User: The target is an antitoxin from Actinomycetota.

Target sequence: MTTLPLADAKAHLSKLVARVSGQHERVYVTVHGKPSAVLLATEDLESLEETIEILADADAMRRLHASEAELAHGEAESRDELDAAMARRRSQQR

Starting minibinder sequence: QSKLAIYLLVIGVYRAKKSNIKDADKVQDYIYGVLDEVDELIGEEALIPHSESKSFLKVYDEAAAN

Here is the predicted structure of the unmutated complex.
């Protein structure tokens, strides 16, 4: 866990932003010795939020569980089968 | 085929829906891009559960309806 006092984070902010975003590092900023904020890459926050959105989406979770059961029972398509379905749809869009 | 591959397929469908792409050809390119990434990750051609295939096709059909 990387931790810096606020004054140090302020003094080196540009380098911290580059390091956090380039290396996916989380930096905790302390105020009066207490961790009060965190710097993280925007890409990492978006990934966390997307995971939360999927976990909160009942249809997505139902589909995940159904897909696991389908694979266990051999109820799956090959890439070629999907290709055929897509080709059929393309021909209908003239 | 691992649970990771299934999760990546679910993420792929979720992102396709969120992108709100109105161009069916671009949706198709995205879908195949997701499948290529999954195949590369697991080192073999992924089998696509029926529920995921149906969801991909639904996103395609919705884009085509615009």
């Amino acid at each position: 866990m990387t931790t810096l006092p606020l004054a140090d984070a302020k003094a080196h902010l540009s380098k911290l932003v580059a390091r956090v975003s380039g290396q996916h590092e989380r930096v905790y900023v302390t105020v009066h010795g207490k961790p009060s904020a965190v710097l993280l890459a925007t890409e990492d926050l978006e990934s966390l939020e997307e995971t939360i959105e999927i976990l909160a989406d009942a249809d997505a979770m139902r589909r995940l569980h159904a897909s696991e059961a389908e694979l266990a029972h051999g109820e799956a398509e090959s890439r070629d089968e999907l290709d055929a379905a897509m080709a059929r749809r393309r021909s209908q869009q003239r | 085929q691992s649970k990771l591959a299934i999760y990546l397929l679910v993420i792929g469908v979720y992102r396709a829906k969120k992108s709100n792409i109105k161009d069916a050809d671009k949706v198709q390119d995205y879908i195949y891009g997701v499948l290529d990434e999954v195949d590369e990750l697991i080192g073999e051609e992924a089998l696509i559960p029926h529920s995921e295939s149906k969801s991909f096709l639904k996103v395609y059909d919705e884009a085509a309806a615009n």

Model: The interfaces and their effects on binding are all computed predictions, not measurements.

User: What does K to E at position 17 of the binder do?

Model: This variant is predicted to bind more tightly and becomes the working design. In the binder's first helix, K17 puts a positive charge beside target R63. Glutamate forms a salt bridge with that arginine instead, so relief of charge repulsion is a likely reason for the gain.

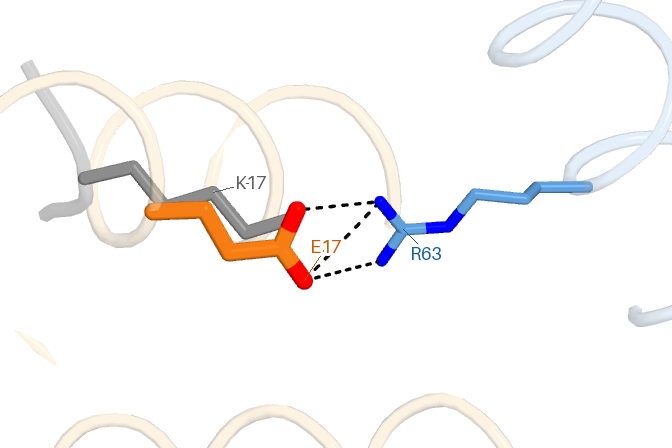
K to E at binder position 17, with the old side chain in gray, the new one in orange and target R63 in blue. These views use one predicted model apiece and draw its polar contacts as dashes; the description keeps to bonds found in a majority of the models.

User: What about I to M at position 31, S to K at position 53 and Y to D at position 60?

Model: Predicted binding is far weaker, so none is kept. In the working design's third helix, S53 hydrogen-bonds to target E77, while Y60 lies against target M86 and R89 and hydrogen-bonds to Q93. Binder I31, in the second helix, has no consistent contact. The variant cannot be placed reliably on the target. Losing the aromatic ring may contribute, but no single mutation can be blamed.

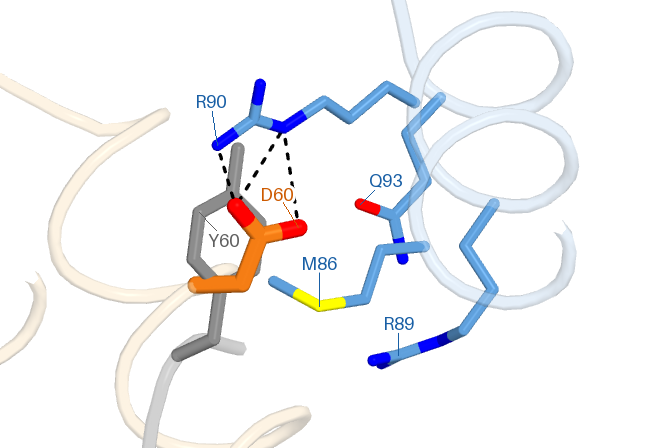
Y to D at binder position 60, with target M86, R89, R90 and Q93.

User: And D to E at position 39?

Model: The variant is predicted to bind about as tightly, and D39 stays. Either acid reaches from the second helix to form a salt bridge with target R79, so the extra length seems to offer nothing.

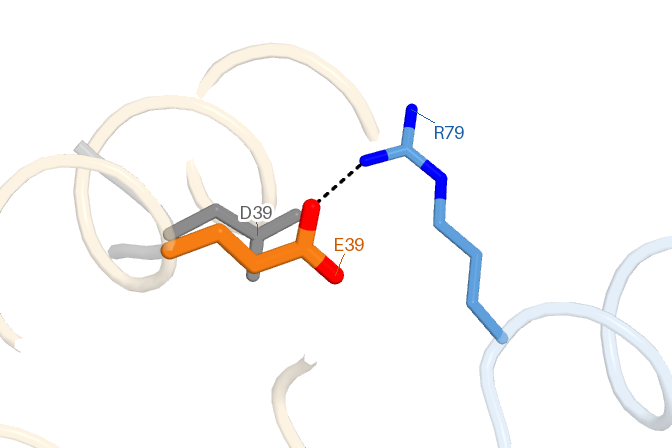
D to E at binder position 39, with target R79.

User: How do Q to L at position 1, E to Y at position 17 and S to Y at position 53 fare together?

Model: Predicted binding is essentially unchanged, so the working design stands. At the binder's tip, Q1 grazes target L71, whereas leucine finds no steady partner. Binder Y17 gives up the salt bridge to target R63, and Y53 trades a hydrogen bond to target E77 for packing against E77 and L82. These effects may cancel, or each may be small.

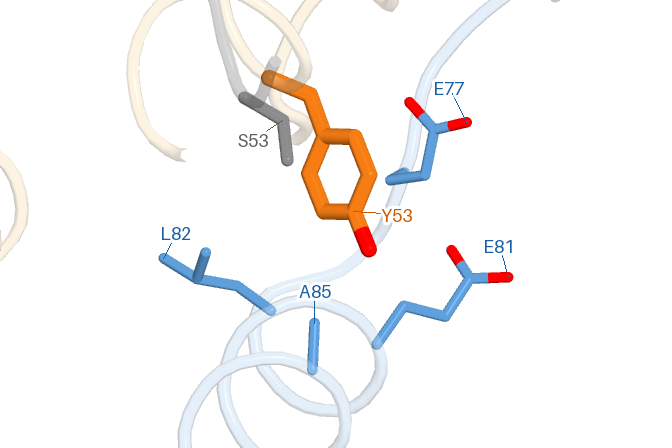
S to Y at binder position 53, with target E77, E81, L82 and A85.

User: What does E to I at position 17 do alone?

Model: It makes little difference to predicted binding, and E17 remains. Isoleucine only brushes target R63 and cannot form the salt bridge, while binder V13 gains contact with that arginine. This suggests that removing lysine's positive charge matters more than supplying a negative one.

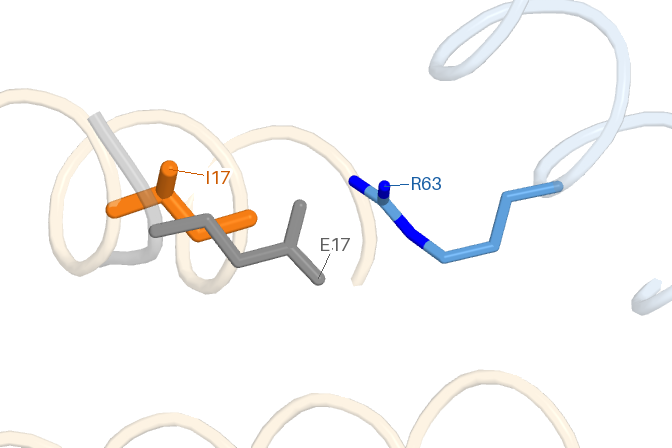
E to I at binder position 17, with target R63.

User: What about K to Y at position 3, V to Y at position 10 and L to R at position 47?

Model: The variant is expected to bind about equally well and is not adopted. In the first helix, binder Y3 turns a glancing contact with target E68 into a hydrogen bond and packs against E68 and L64. Binder Y10 keeps valine's contact with target L64 and adds I54, A60 and R63. In the binder's loop, R47 replaces light contacts with a hydrogen bond to the backbone of target A76. However, binder E52 loses its salt bridge to target R63, which may offset the additions.

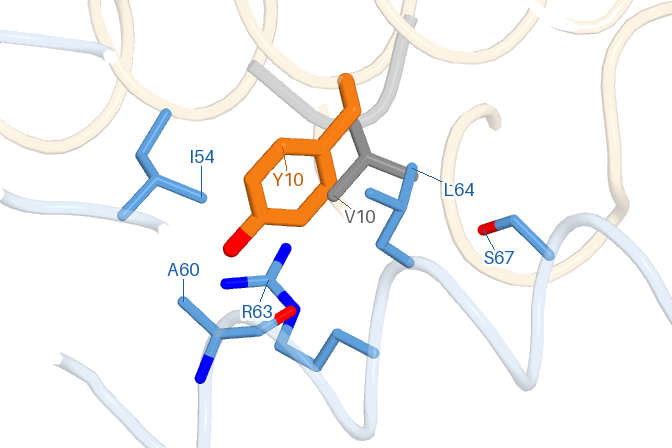
V to Y at binder position 10, with target I54, A60, R63, L64 and S67.

User: And Y to F at position 14?

Model: Predicted binding holds steady, and Y14 stays. Both rings pack from the first helix against target I54 and A60. Phenylalanine lacks the hydroxyl that hydrogen-bonds to target D57, so that bond appears dispensable.

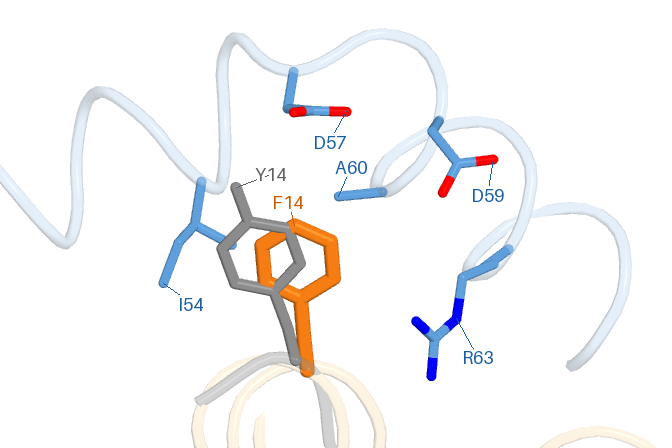
Y to F at binder position 14, with target I54, D57, D59, A60 and R63.

User: What happens with S to R at position 55?

Model: Binding is predicted to be tighter, and R55 joins E17 in the working design. Serine in the third helix scarcely reaches target R63, whereas arginine lies against it despite their like charges. Elsewhere, binder K3 gains a salt bridge to target E68, and binder Y14 gains contact with R63. The added contacts may outweigh the repulsion.

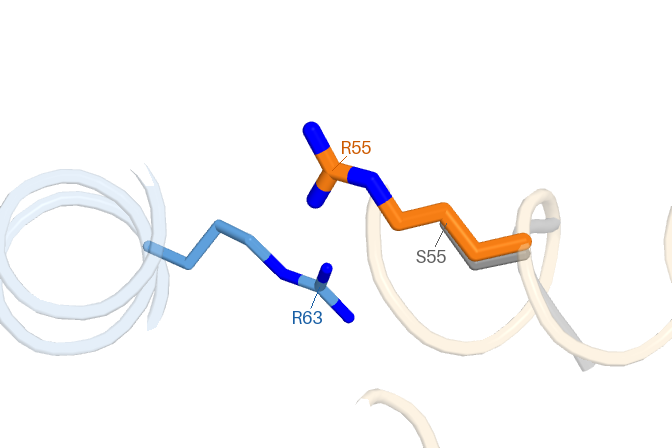
S to R at binder position 55, with target R63.

User: How about S to H at position 53?

Model: The variant is predicted to bind much like the working design, which keeps S53. Histidine exchanges serine's hydrogen bond to target E77 for packing against E77 and L82. As with tyrosine here, a ring's broader contact seems a roughly even trade for the small polar bond.

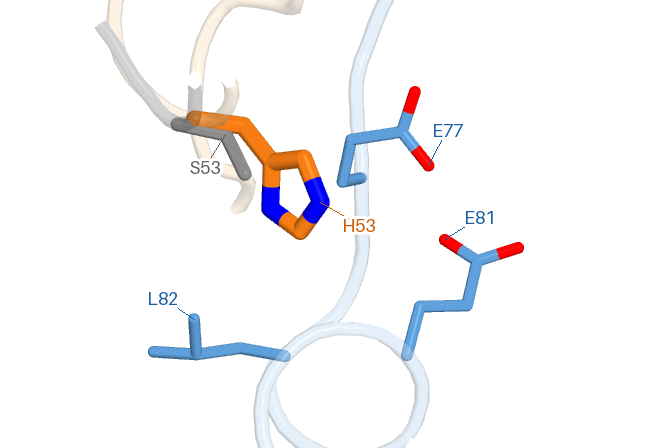
S to H at binder position 53, with target E77, E81 and L82.

User: What about E to R at position 17, P to V at position 49 and R to K at position 55?

Model: This combination is predicted to bind far more weakly and is dropped. In the working design, E17 and R55 both contact target R63, and the loop residue P49 nestles against target S67, E70 and L71. No dependable bound arrangement emerges for the variant. Restoring positive charge at position 17 and removing the proline are both plausible causes, but their effects cannot be separated.

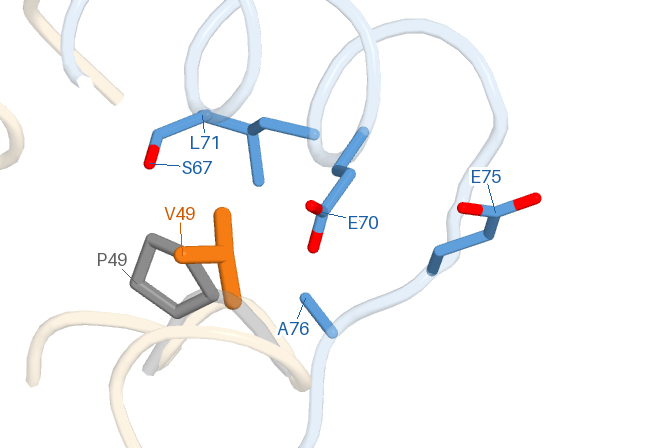
P to V at binder position 49, with target S67, E70, L71, E75 and A76.

User: And P to R at position 49 by itself?

Model: Far weaker binding is predicted, so P49 stays. Its packing against target S67, E70 and L71 gives way to a complex too uncertain to describe. Proline is compact and restricts the backbone, so it probably both fits this surface and shapes the binder's loop. That could also account for the variant containing V49.

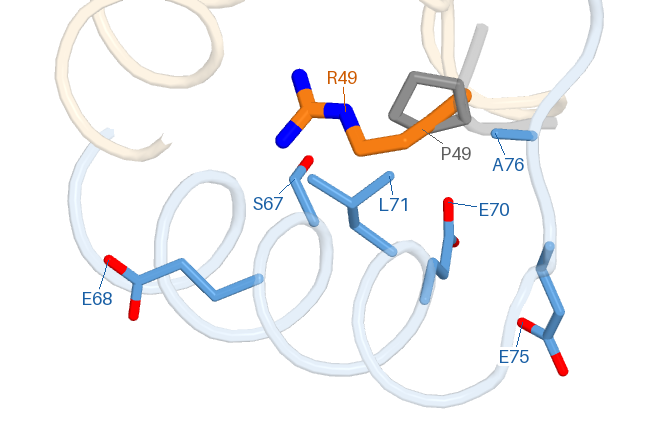
P to R at binder position 49, with target S67, E68, E70, L71, E75 and A76.

User: What does E to P at position 17 do?

Model: The variant is predicted to bind more weakly, and E17 is retained. The salt bridge to target R63 disappears, and nearby binder Y14 loses packing against target D57 and A60. Since isoleucine is tolerated without that bridge, the likelier cause is distortion of the first helix by proline, which cannot donate a backbone hydrogen bond.

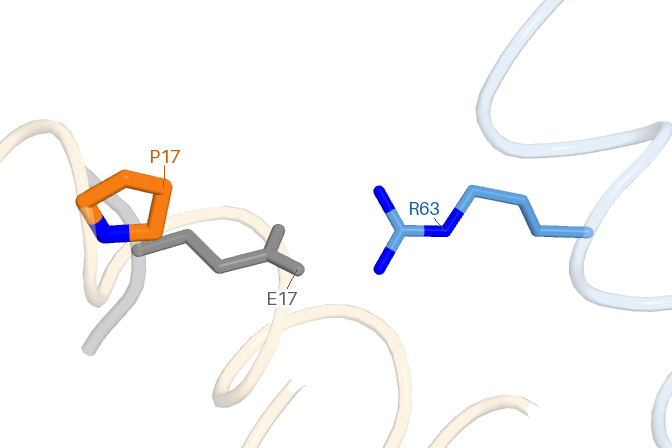
E to P at binder position 17, with target R63.

User: And D to P at position 61?

Model: Predicted binding is much weaker, so the mutation is discarded. Binder D61 rests against target R89 and forms a salt bridge with it, while proline makes no lasting contact. The cost could come from losing that contact or from disturbing the third helix.

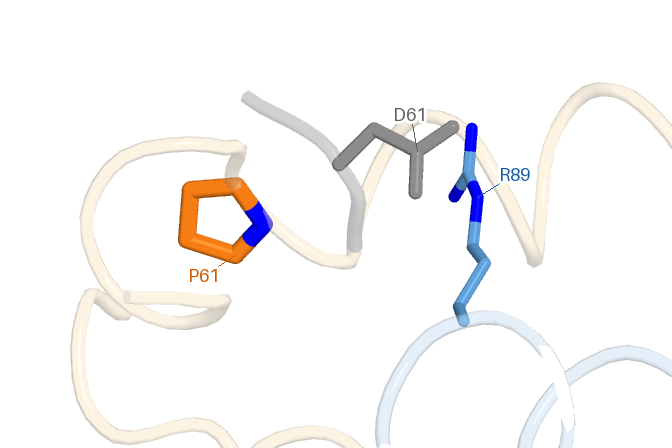
D to P at binder position 61, with target R89.

User: How does I to L at position 48 fare?

Model: Binding is predicted to stay about the same, and I48 remains. Both versions of this loop residue pack against target L82 and make a backbone-to-backbone hydrogen bond with target E77. That bond needs no particular side chain, and either hydrophobic shape appears to suit L82.

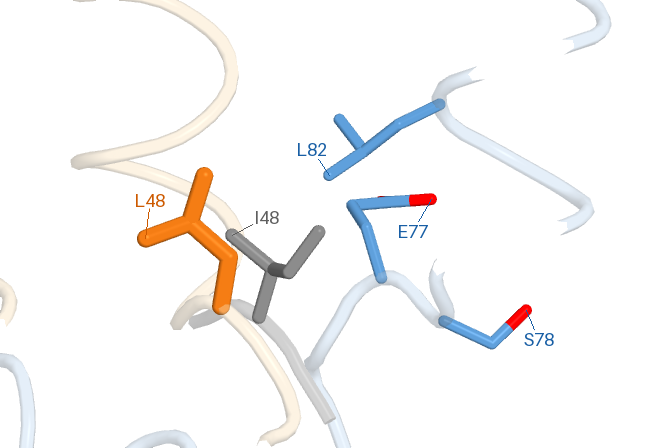
I to L at binder position 48, with target E77, S78 and L82.

User: What about D to V at position 61?

Model: The variant is predicted to bind about as tightly, leaving D61 in place. Valine loses the salt bridge but still lies against target R89. The charge pair therefore seems optional, which points to helix disruption or lost packing as the trouble with proline here.

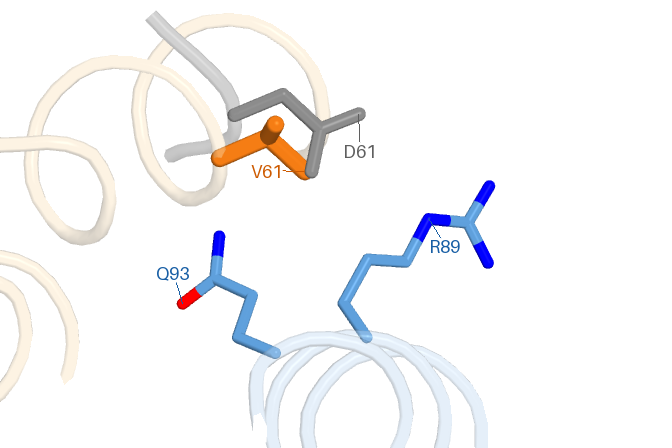
D to V at binder position 61, with target R89 and Q93.

User: What happens with R to E at position 55?

Model: Weaker binding is predicted, so R55 stays. Glutamate still touches target R63 and removes the like-charge pairing, but forms no salt bridge with it. Elsewhere, binder K3 loses its salt bridge to target E68, and binder Y14 its hydrogen bond to target D57. The local contacts do not explain the result, though these distant losses may contribute.

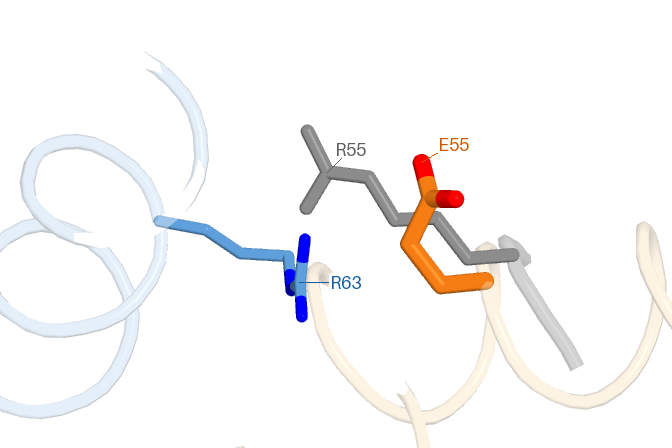
R to E at binder position 55, with target R63.

User: And V to R at position 13?

Model: This variant is predicted to bind more weakly and is set aside. Valine in the first helix only skims target R63, while arginine presses against it. Binder Y14 loses its own contact with R63, and binder K3 its salt bridge to target E68. With binder R55 already nearby, another large positive side chain may crowd the site.

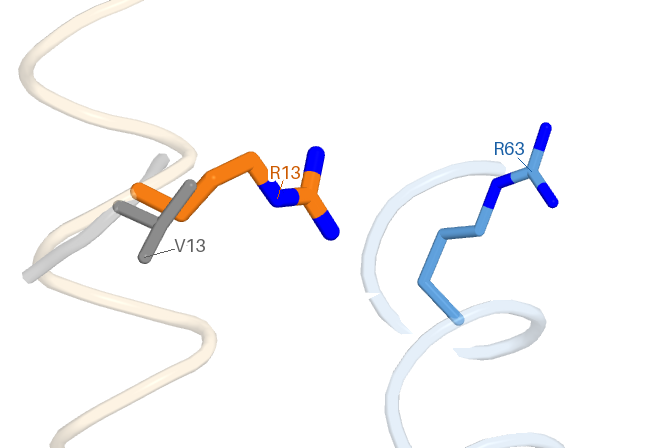
V to R at binder position 13, with target R63.

User: What does Y to W at position 32 do?

Model: Predicted binding hardly moves, and Y32 is kept. From the second helix, tyrosine packs against target R79, L82 and M86 and hydrogen-bonds to D83. Tryptophan covers target R79, D83 and M86 without that bond, suggesting that either broad aromatic face serves.

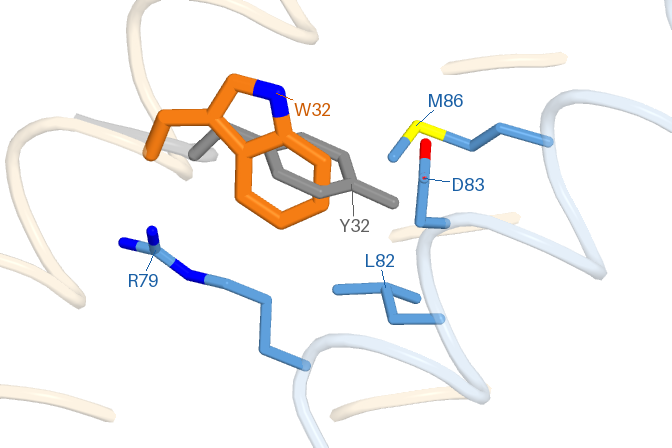
Y to W at binder position 32, with target R79, L82, D83 and M86.

User: How about Y to Q at position 14, A to P at position 24 and A to L at position 64?

Model: The variant is predicted to bind more tightly, and all three mutations enter the working design. Binder Q14 hydrogen-bonds to target D59 in place of D57, keeping tyrosine's contact with A60 but not with R63. Position 24, in the second helix, has no regular target contact before or after. In the third helix, binder A64 touches only target Q93, whereas leucine also reaches R89 and R90, whose long side chains offer nonpolar surface. The wider packing or the new hydrogen bond may help, but no mutation can be credited alone.

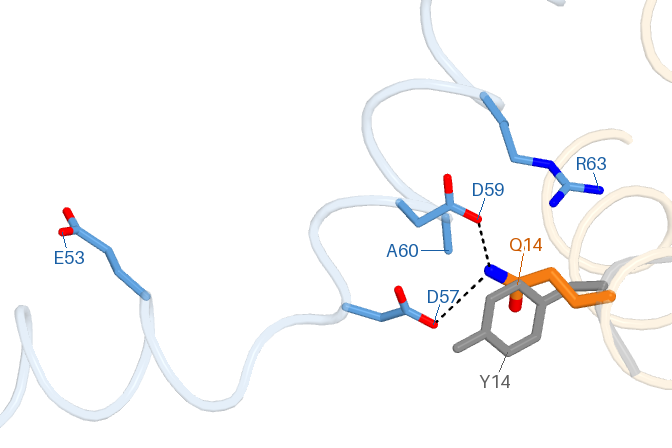
Y to Q at binder position 14, with target E53, D57, D59, A60 and R63.

User: Which design is best overall?

Model: The working design carrying Q14, E17, P24, R55 and L64 is best, and it is predicted to bind far more tightly than the start.

Its sequence: QSKLAIYLLVIGVQRAEKSNIKDPDKVQDYIYGVLDEVDELIGEEALIPHSESKRFLKVYDEALAN

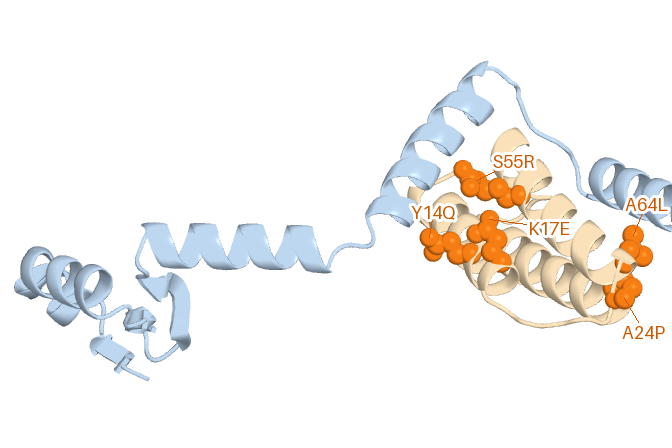
The final complex, with the target in pale blue, the binder in pale orange and side chains that differ from the start as orange spheres.

User: What does this target want from a binder?

Model: The predictions favor a loop with proline at position 49 against target S67, E70 and L71, and isoleucine or leucine at 48 against target L82. Around it, binder I48 and H50 pair their backbones with target E77 and E75, and binder S51 hydrogen-bonds to target E70.

Near target R63, they favor glutamate or a neutral, helix-compatible residue at binder position 17, valine over arginine at 13, and arginine over serine or glutamate at 55. Charge alone is thus a poor guide at this site. Hydrophobic binder I6 and V10 lie along the same target helix.

Along the target helix from R79 to Q93, the modelled interface uses aromatic residues at binder positions 32, 56 and 60, leucine at 57, an acid at 36, and aspartate or valine at 61. Binder L64, Q14 and P24 are favored only as a group.

The predictions argue against replacing binder P49, placing positive charge at 13 or 17, and putting proline at the helical positions 17 or 61.